# Shaping a nanobody against an IS200-like transposase domain

The starting design is a nanobody whose three binding loops (CDRs) and neighbouring framework lie across the strands, loops and a helix of a transposase IS200-like domain-containing protein.

Target sequence: MARYRKESHTVSDIKYHFVWITKYRYEVLKGSVAFRLRELLRQGCEANGIEILKGGIQKDHVHMLLSCPTNIAPSEIMQRLKGRTSKLLQEEFPELRKKYWGQHIWGRGYFCGTVGEVDQKMIEEYIANQGKEEGNDNFKIGEE

Starting nanobody: EVQLVESGGGLVQAGGSLRLSCVASGIIYRLGFMAWYRQPPGNERDWVATISDQEIEYADSVKGRFTVSRDNAKNTLYLQMNSLEPEDTATYYCWDIPRGIWGQGTLVTVSS

In silico complex, binder last:
């Protein structure tokens, strides 16, 4: 296996725009659930060496602009983030567990696009303008 | 700039069918993640269906009657509506989820 000195330069240029939705588009990502989801996503990204450049949680979907290591496929990133959050949220919120009958809370579908600088600004503005939340935080939750 | 334009709406009798189209222009990304919504007169927008690379999901009220498809070569999203009911009367919108862009809408009126 060839090793090359590109860790900081090469990895920092791999940016993905991920979007995924709740199963059935139920509007369950609100209140305490949404705040906890944000914590869990921050933890999952940190554990995988992923930097959150921008994030947004709406009632029925999540947008994230992530800077990711090249050695983790987008599908694996989604599997890790969706799996952990579905499990832990249902363990912590009985109402959510009941609504999904203990099944996965996320739809299988997701969007993943690679991002150039021009597209990044547009994506950041879209994420930042979702919901009514204001502020300097790079990971916002839509207001209910 | 990306724009979405819906078409294919009109007046149809109950039990009839319509096919709606949503044409996207100025695309930087593929039509990888799209939705159909509808707004009945005097009401809020309701989710109808979502299509991604992995699955298509429908609202219970339309499941079995509506079919979503897309043609990425033409940058077009379709909604085939069968067995239409008066309750399906609404302005139908396509939504490009990753870009946050809505179309202008196309009116469907189902007469009894």
């Amino acid at each position: 296996m060839a090793r090359y000195r590109k860790e900081s330069h090469t990895v920092s240029d791999i940016k993905y725009h991920f979007v995924w939705i709740t199963k059935y588009r139920y509007e369950v990502l609100k209140g305490s659930v949404a705040f906890r989801l944000r914590e869990l996503l921050r933890q999952g990204c940190e554990a995988n060496g992923i930097e959150i450049l921008k994030g947004g949680i709406q009632k029925d979907h999540v947008h994230m602009l992530l800077s990711c290591p090249t050695n983790i496929a987008p599908s694996e990133i989604m599997q890790r983030l969706k799996g952990r959050t579905s499990k832990l949220l249902q363990e912590e919120f009985p109402e959510l567990r009941k609504k999904y009958w203990g099944q996965h809370i996320w739809g299988r579908g997701y969007f993943c696009g690679t991002v150039g600088e021009v597209d990044q600004k547009m994506i950041e503005e879209y994420i930042a303008n979702q919901g009514k939340e204001e502020g300097n935080d790079n990971f916002k939750i839509g207001e209910e | 700039e990306v724009q979405l334009v819906e078409s294919g709406g009109g007046l149809v009798q109950a039990g009839g069918s319509l096919r709606l189209s949503c044409v996207a222009s100025g695309i930087i990304y593929r039509l990888g993640f799209m939705a159909w919504y509808r707004q009945p007169p005097g009401n809020e927008r309701d989710w109808v269906a979502t299509i991604s690379d992995q699955e298509i999901e429908y609202a219970d009220s339309v499941k079995g009657r509506f079919t979503v498809s897309r043609d990425n070569a033409k940058n077009t999203l379709y909604l085939q509506m069968n067995s239409l009911e008066p309750e399906d009367t609404a302005t139908y919108y396509c939504w490009d989820i990753p870009r946050g862009i809505w179309g202008q809408g196309t009116l469907v009126t189902v007469s009894s």

Every structure and outcome here is computed; nothing has been measured. Numbering runs sequentially along each chain, without an antibody scheme, and residues are the binder's unless marked as the target's.

Phe33, Thr50 and Pro98 cover a hydrophobic strand surface formed by target Val19, Ile21 and Phe111. Gln54 and Glu55 hydrogen-bond to the target's Arg108–Tyr110 loop, while Tyr37 and Trp47 meet target Arg25. Tyr29 and Ile97 reach target Ile123 and Tyr126 on the helix. This design is the first running best.

## The strand surface and its flanking loops

The first candidate is Glu57Asp, in CDR2, where glutamate only grazes target Lys23 and Tyr24. The binder's predicted grip stays about as it was. Aspartate keeps the charge but makes no steady contact, so there is probably little to lose. Glu57 stays.

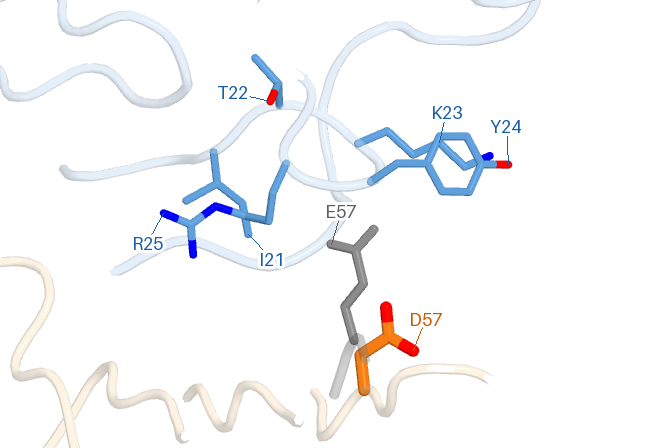
Glu57Asp near target Lys23 and Tyr24, with the old side chain gray, the new one orange and target residues blue. Only one of the repeated predictions is pictured each time, with dashes for its possible hydrogen bonds; the discussion ignores those that don't recur across predictions.

Phe33Trp enlarges the CDR1 ring resting on target Val19, Ile21 and Phe111. The substitution sharply reduces predicted affinity. No reliable binding arrangement emerges, perhaps because the larger ring cannot fit this space.

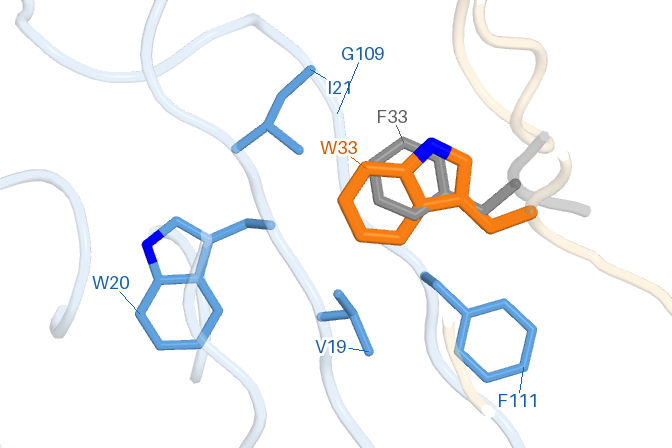
Phe33Trp beside target Val19, Ile21 and Phe111.

Glu55Ile + Pro98Ser replaces a CDR2 glutamate that lies against target Arg108 and bonds to its backbone, and a CDR3 proline touching target Phe111. This variant is expected to bind far more loosely. The model cannot place it confidently; lost charge pairing, lost hydrophobic contact or both could be responsible.

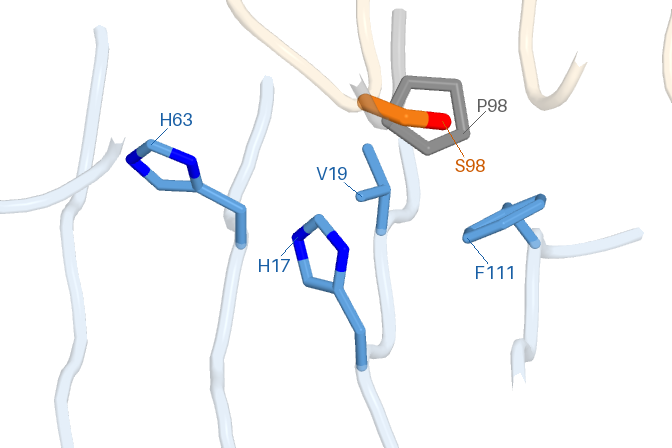
Pro98Ser near target Val19 and Phe111.

The binder is next altered by Gly32Ser + Gln54Glu. Gly32, in CDR1, brushes target Phe111, while Gln54 rests on target Tyr110 and hydrogen-bonds to its backbone. The modelled grip loosens greatly, leaving no dependable arrangement. Serine may crowd the interface, or glutamate may miss the amide's hydrogen-bond donor.

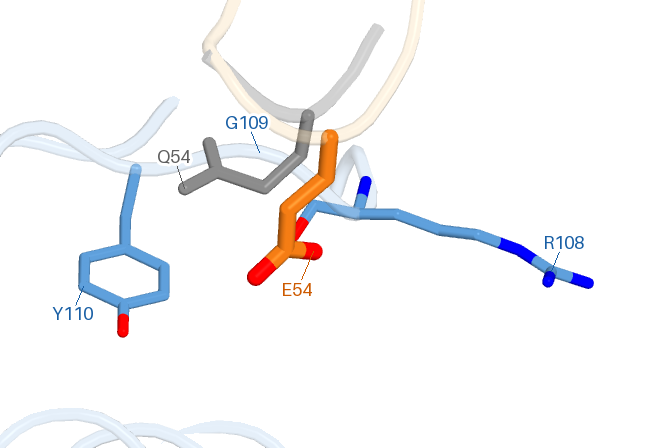
Gln54Glu beside target Gly109 and Tyr110.

Gln54Asn shortens that same contact with target Tyr110 while keeping the amide. The substitution greatly reduces predicted affinity. Again the binder finds no convincing position, suggesting that glutamine's reach matters. Gln54 stays.

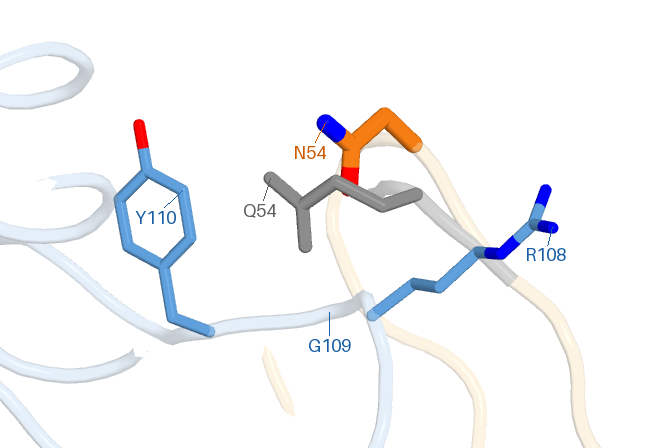
Gln54Asn beside target Gly109 and Tyr110.

## CDR3 beside the helix

Arg99Tyr replaces an arginine that scarcely meets target Tyr126. With this change, the binder is predicted to bind more tightly. Tyrosine lies against target His17, and its ring probably offers better packing than flexible, charged arginine. This becomes the running best.

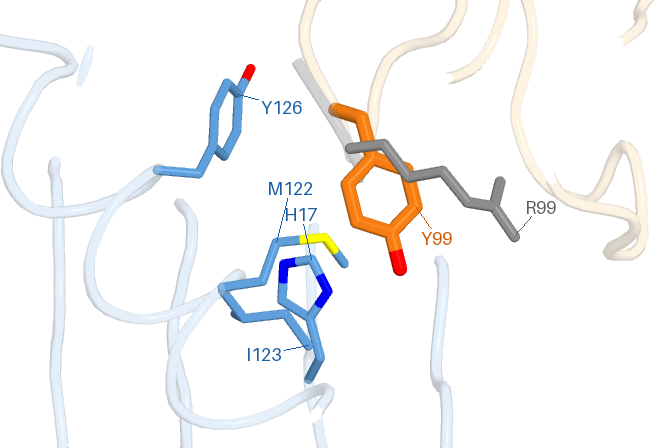
Arg99Tyr among target His17, Ile123 and Tyr126.

Gly100Val adds a branched side chain where the backbone hydrogen-bonds to target Tyr126. The computed grip loosens. Valine only skims target His63 and Gln130, and although Tyr29 gains packing, Tyr99 leaves target His17. The loop may need glycine's flexibility, so Gly100 stays.

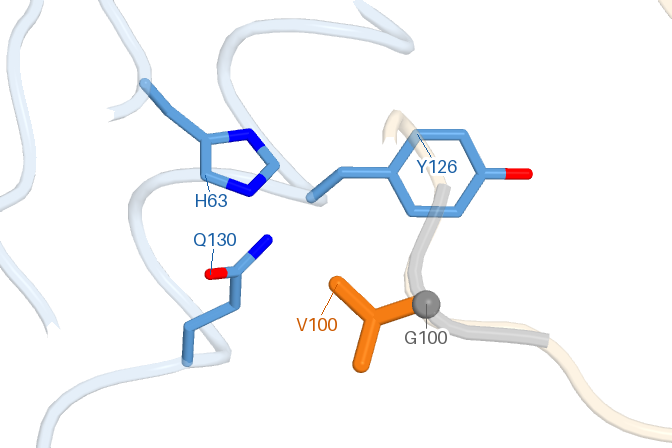
Gly100Val near target His63, Tyr126 and Gln130.

## CDR2 beside the Lys23 loop

Glu57Met changes a residue that, in the running best, forms a salt bridge with target Lys23 and bonds to the backbone of target Tyr24. The substitution reduces predicted affinity. Methionine settles on target Ile21, and Tyr99 loses target His17. Hydrophobic contact seems a poor exchange for an acid in these basic surroundings.

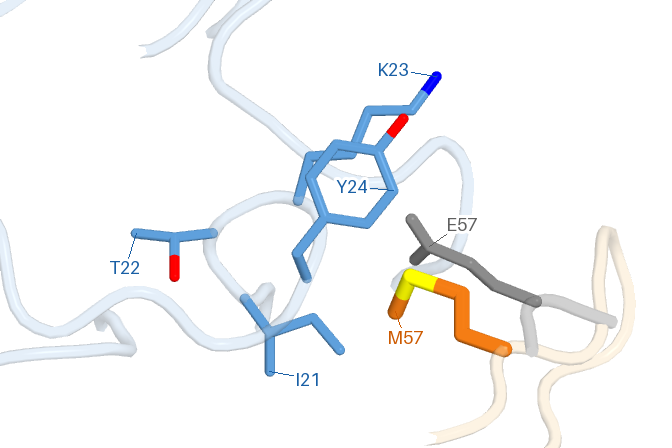
Glu57Met near target Ile21, Lys23 and Tyr24.

Glu57Val puts a short, branched residue in place of those same links to target Lys23 and Tyr24. The variant is expected to bind far more loosely. It has no reliable placement, plausibly because valine offers neither charge nor methionine's reach. Glu57 remains.

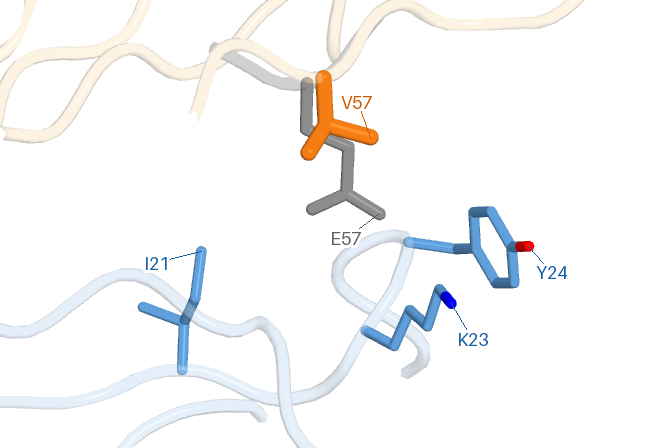
Glu57Val near target Ile21, Lys23 and Tyr24.

## The Arg108 loop and the strand–helix junction

The binder is altered by Glu55Asp + Pro98Ile. Glu55 pairs with target Arg108 and bonds to the backbone there and at target Gly109; Pro98 rests on target Phe111. The predicted grip tightens greatly, making this the running best.

Asp55 keeps the salt bridge. Ile98 spans target Phe111 and Ile123, and the backbone at positions 97 and 98 bonds to target His63. Tyr99 trades target His17 for a bond to the backbone of target Asp119, Val2 meets target Met122, and Gly100 loses its bond to target Tyr126. Removing proline frees a backbone NH and may let CDR3 reseat, although neither change is tested alone.

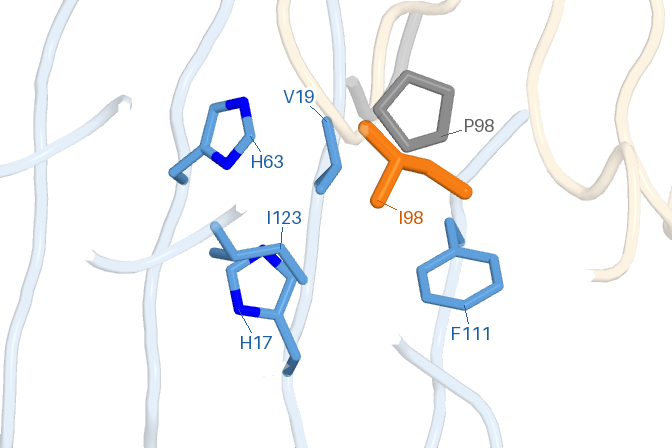
Pro98Ile among target His63, Phe111 and Ile123.

Gly100Arg places a long, charged residue where glycine now just brushes target Tyr126. The substitution reduces modelled affinity. Arginine reaches target Gln58 and Gln130, but Ile98 loses target His63 and Ile123, and Val2 loses target Met122. As with valine, added bulk appears to displace more useful contacts, and Gly100 is kept.

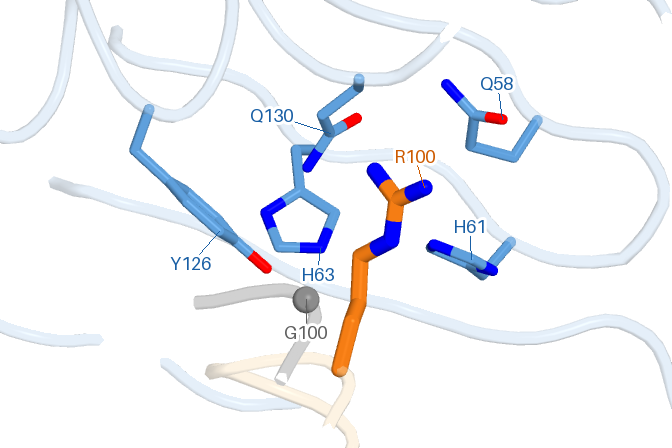
Gly100Arg near target Gln58, Tyr126 and Gln130.

Tyr99Ala removes a ring that lies on target Asp119, Met122 and Ile123 and bonds to the backbone of the first. This variant is predicted to bind far more loosely. The CDR3 backbone now bonds to target Tyr126 instead of target His63. Tyrosine probably anchors the loop against the helix, and it stays.

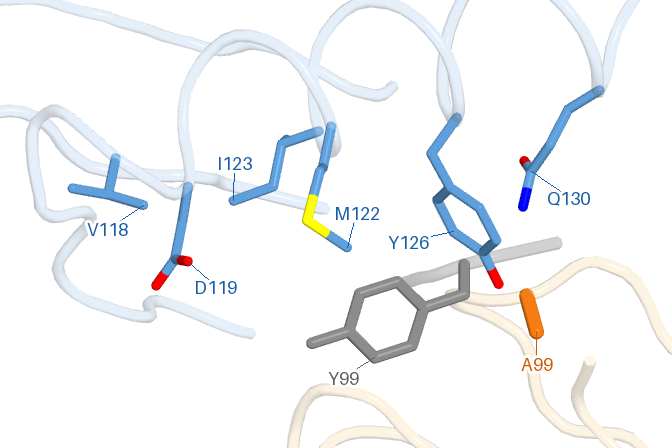
Tyr99Ala beside target Asp119, Met122 and Ile123.

Trp95Tyr + Ile98Ser alters two CDR3 contacts: tryptophan on target His61, and isoleucine on target Phe111 and Ile123 with its backbone bonded to target His63. The computed grip loosens greatly. Tyr95 hardly reaches target His61, Ser98 retains only target Phe111, and Val2, Trp47 and Thr50 lose packing. Serine may be too small and polar here, but both of its appearances involve a second change.

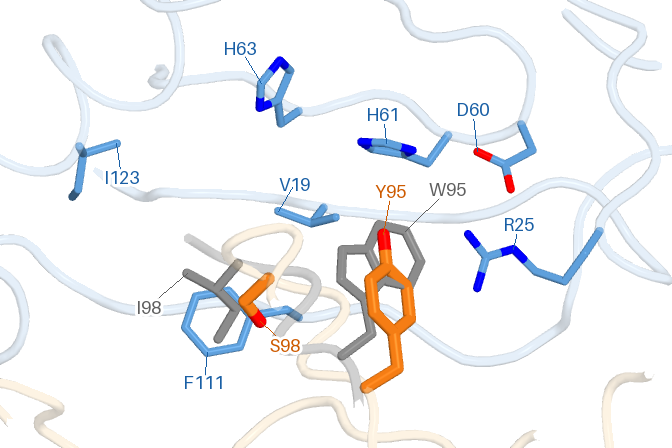
Trp95Tyr + Ile98Ser near target His61, His63, Phe111 and Ile123.

Thr50Ser + Gly100Leu trims the CDR2 residue touching target Ile21 and enlarges the glycine near target Tyr126. The pair sharply reduces predicted affinity. Leucine does pack against target Tyr126, but serine nearly loses target Ile21, and contacts with target His61, His63 and Met122 slip. Both the missing methyl group and the added bulk may contribute. The running best stands.

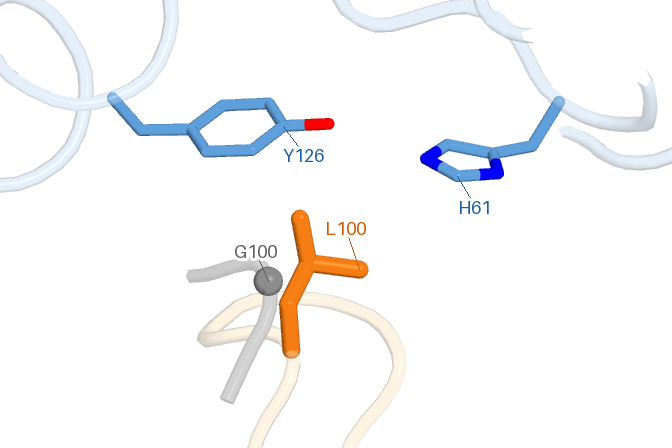
Gly100Leu near target His61 and Tyr126.

## The basic rim

Ile28Ser + Glu57Asp changes a CDR1 residue with no steady target contact and a glutamate now paired with target Arg108. The variant is expected to bind about as before. Neither new residue holds a contact, while Gln54 gains packing on target Gly109. That salt bridge appears dispensable, at least with an acid retained. Neither change is carried forward.

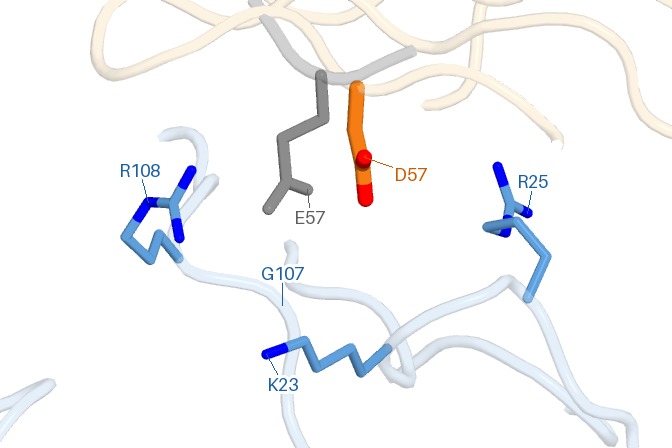
Glu57Asp near target Lys23 and Arg108.

The binder is altered by Glu57Asp + Trp95Gln, replacing the same partner of target Arg108 and the ring on target His61. Its predicted grip tightens, and this becomes the running best. Asp57 only grazes target Lys23, while Gln95 hydrogen-bonds to target Arg25. Tyr37 and Ile97 also pack against that arginine, and Phe33 gains target Trp20. Since Glu57Asp made little difference earlier, glutamine is the likelier contributor, though it is never tested alone.

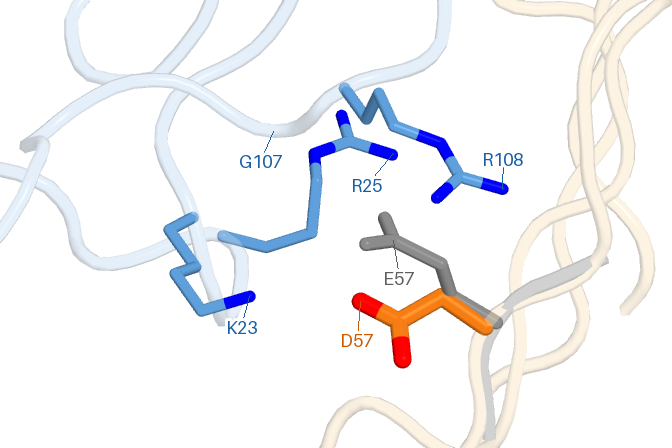
Glu57Asp near target Lys23, Arg25 and Arg108.

## What the target wants

The best design overall carries Glu55Asp + Glu57Asp + Trp95Gln + Pro98Ile + Arg99Tyr. It has a confidently modelled interface and is predicted to bind far more tightly than the start.

Final nanobody: EVQLVESGGGLVQAGGSLRLSCVASGIIYRLGFMAWYRQPPGNERDWVATISDQDIDYADSVKGRFTVSRDNAKNTLYLQMNSLEPEDTATYYCQDIIYGIWGQGTLVTVSS

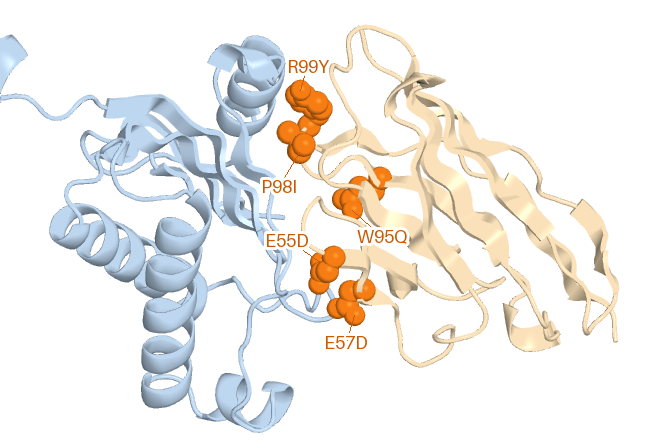
The final complex, with the target pale blue, the binder pale orange and side chains that differ from the start as orange spheres.

The predictions favor a closely fitted hydrophobic centre: Phe33 over target Val19, Ile21 and Phe111, Thr50 on target Ile21, and Ile98 bridging target Phe111 and Ile123, its backbone bonded to target His63. Tyr99 supplies a ring for the helix and a hydrogen bond to the backbone of target Asp119.

Around that centre, they favor polar partners: full-length Gln54 for the backbone of target Tyr110, acids at positions 55 and 57 near the basic loops, and probably Gln95 for target Arg25, which Tyr37, Trp47 and Ile97 also surround. They disfavor enlarging Phe33, shortening Gln54, stripping the ring from Tyr99, making position 57 hydrophobic, or adding bulk at Gly100, where new local contacts come with losses elsewhere.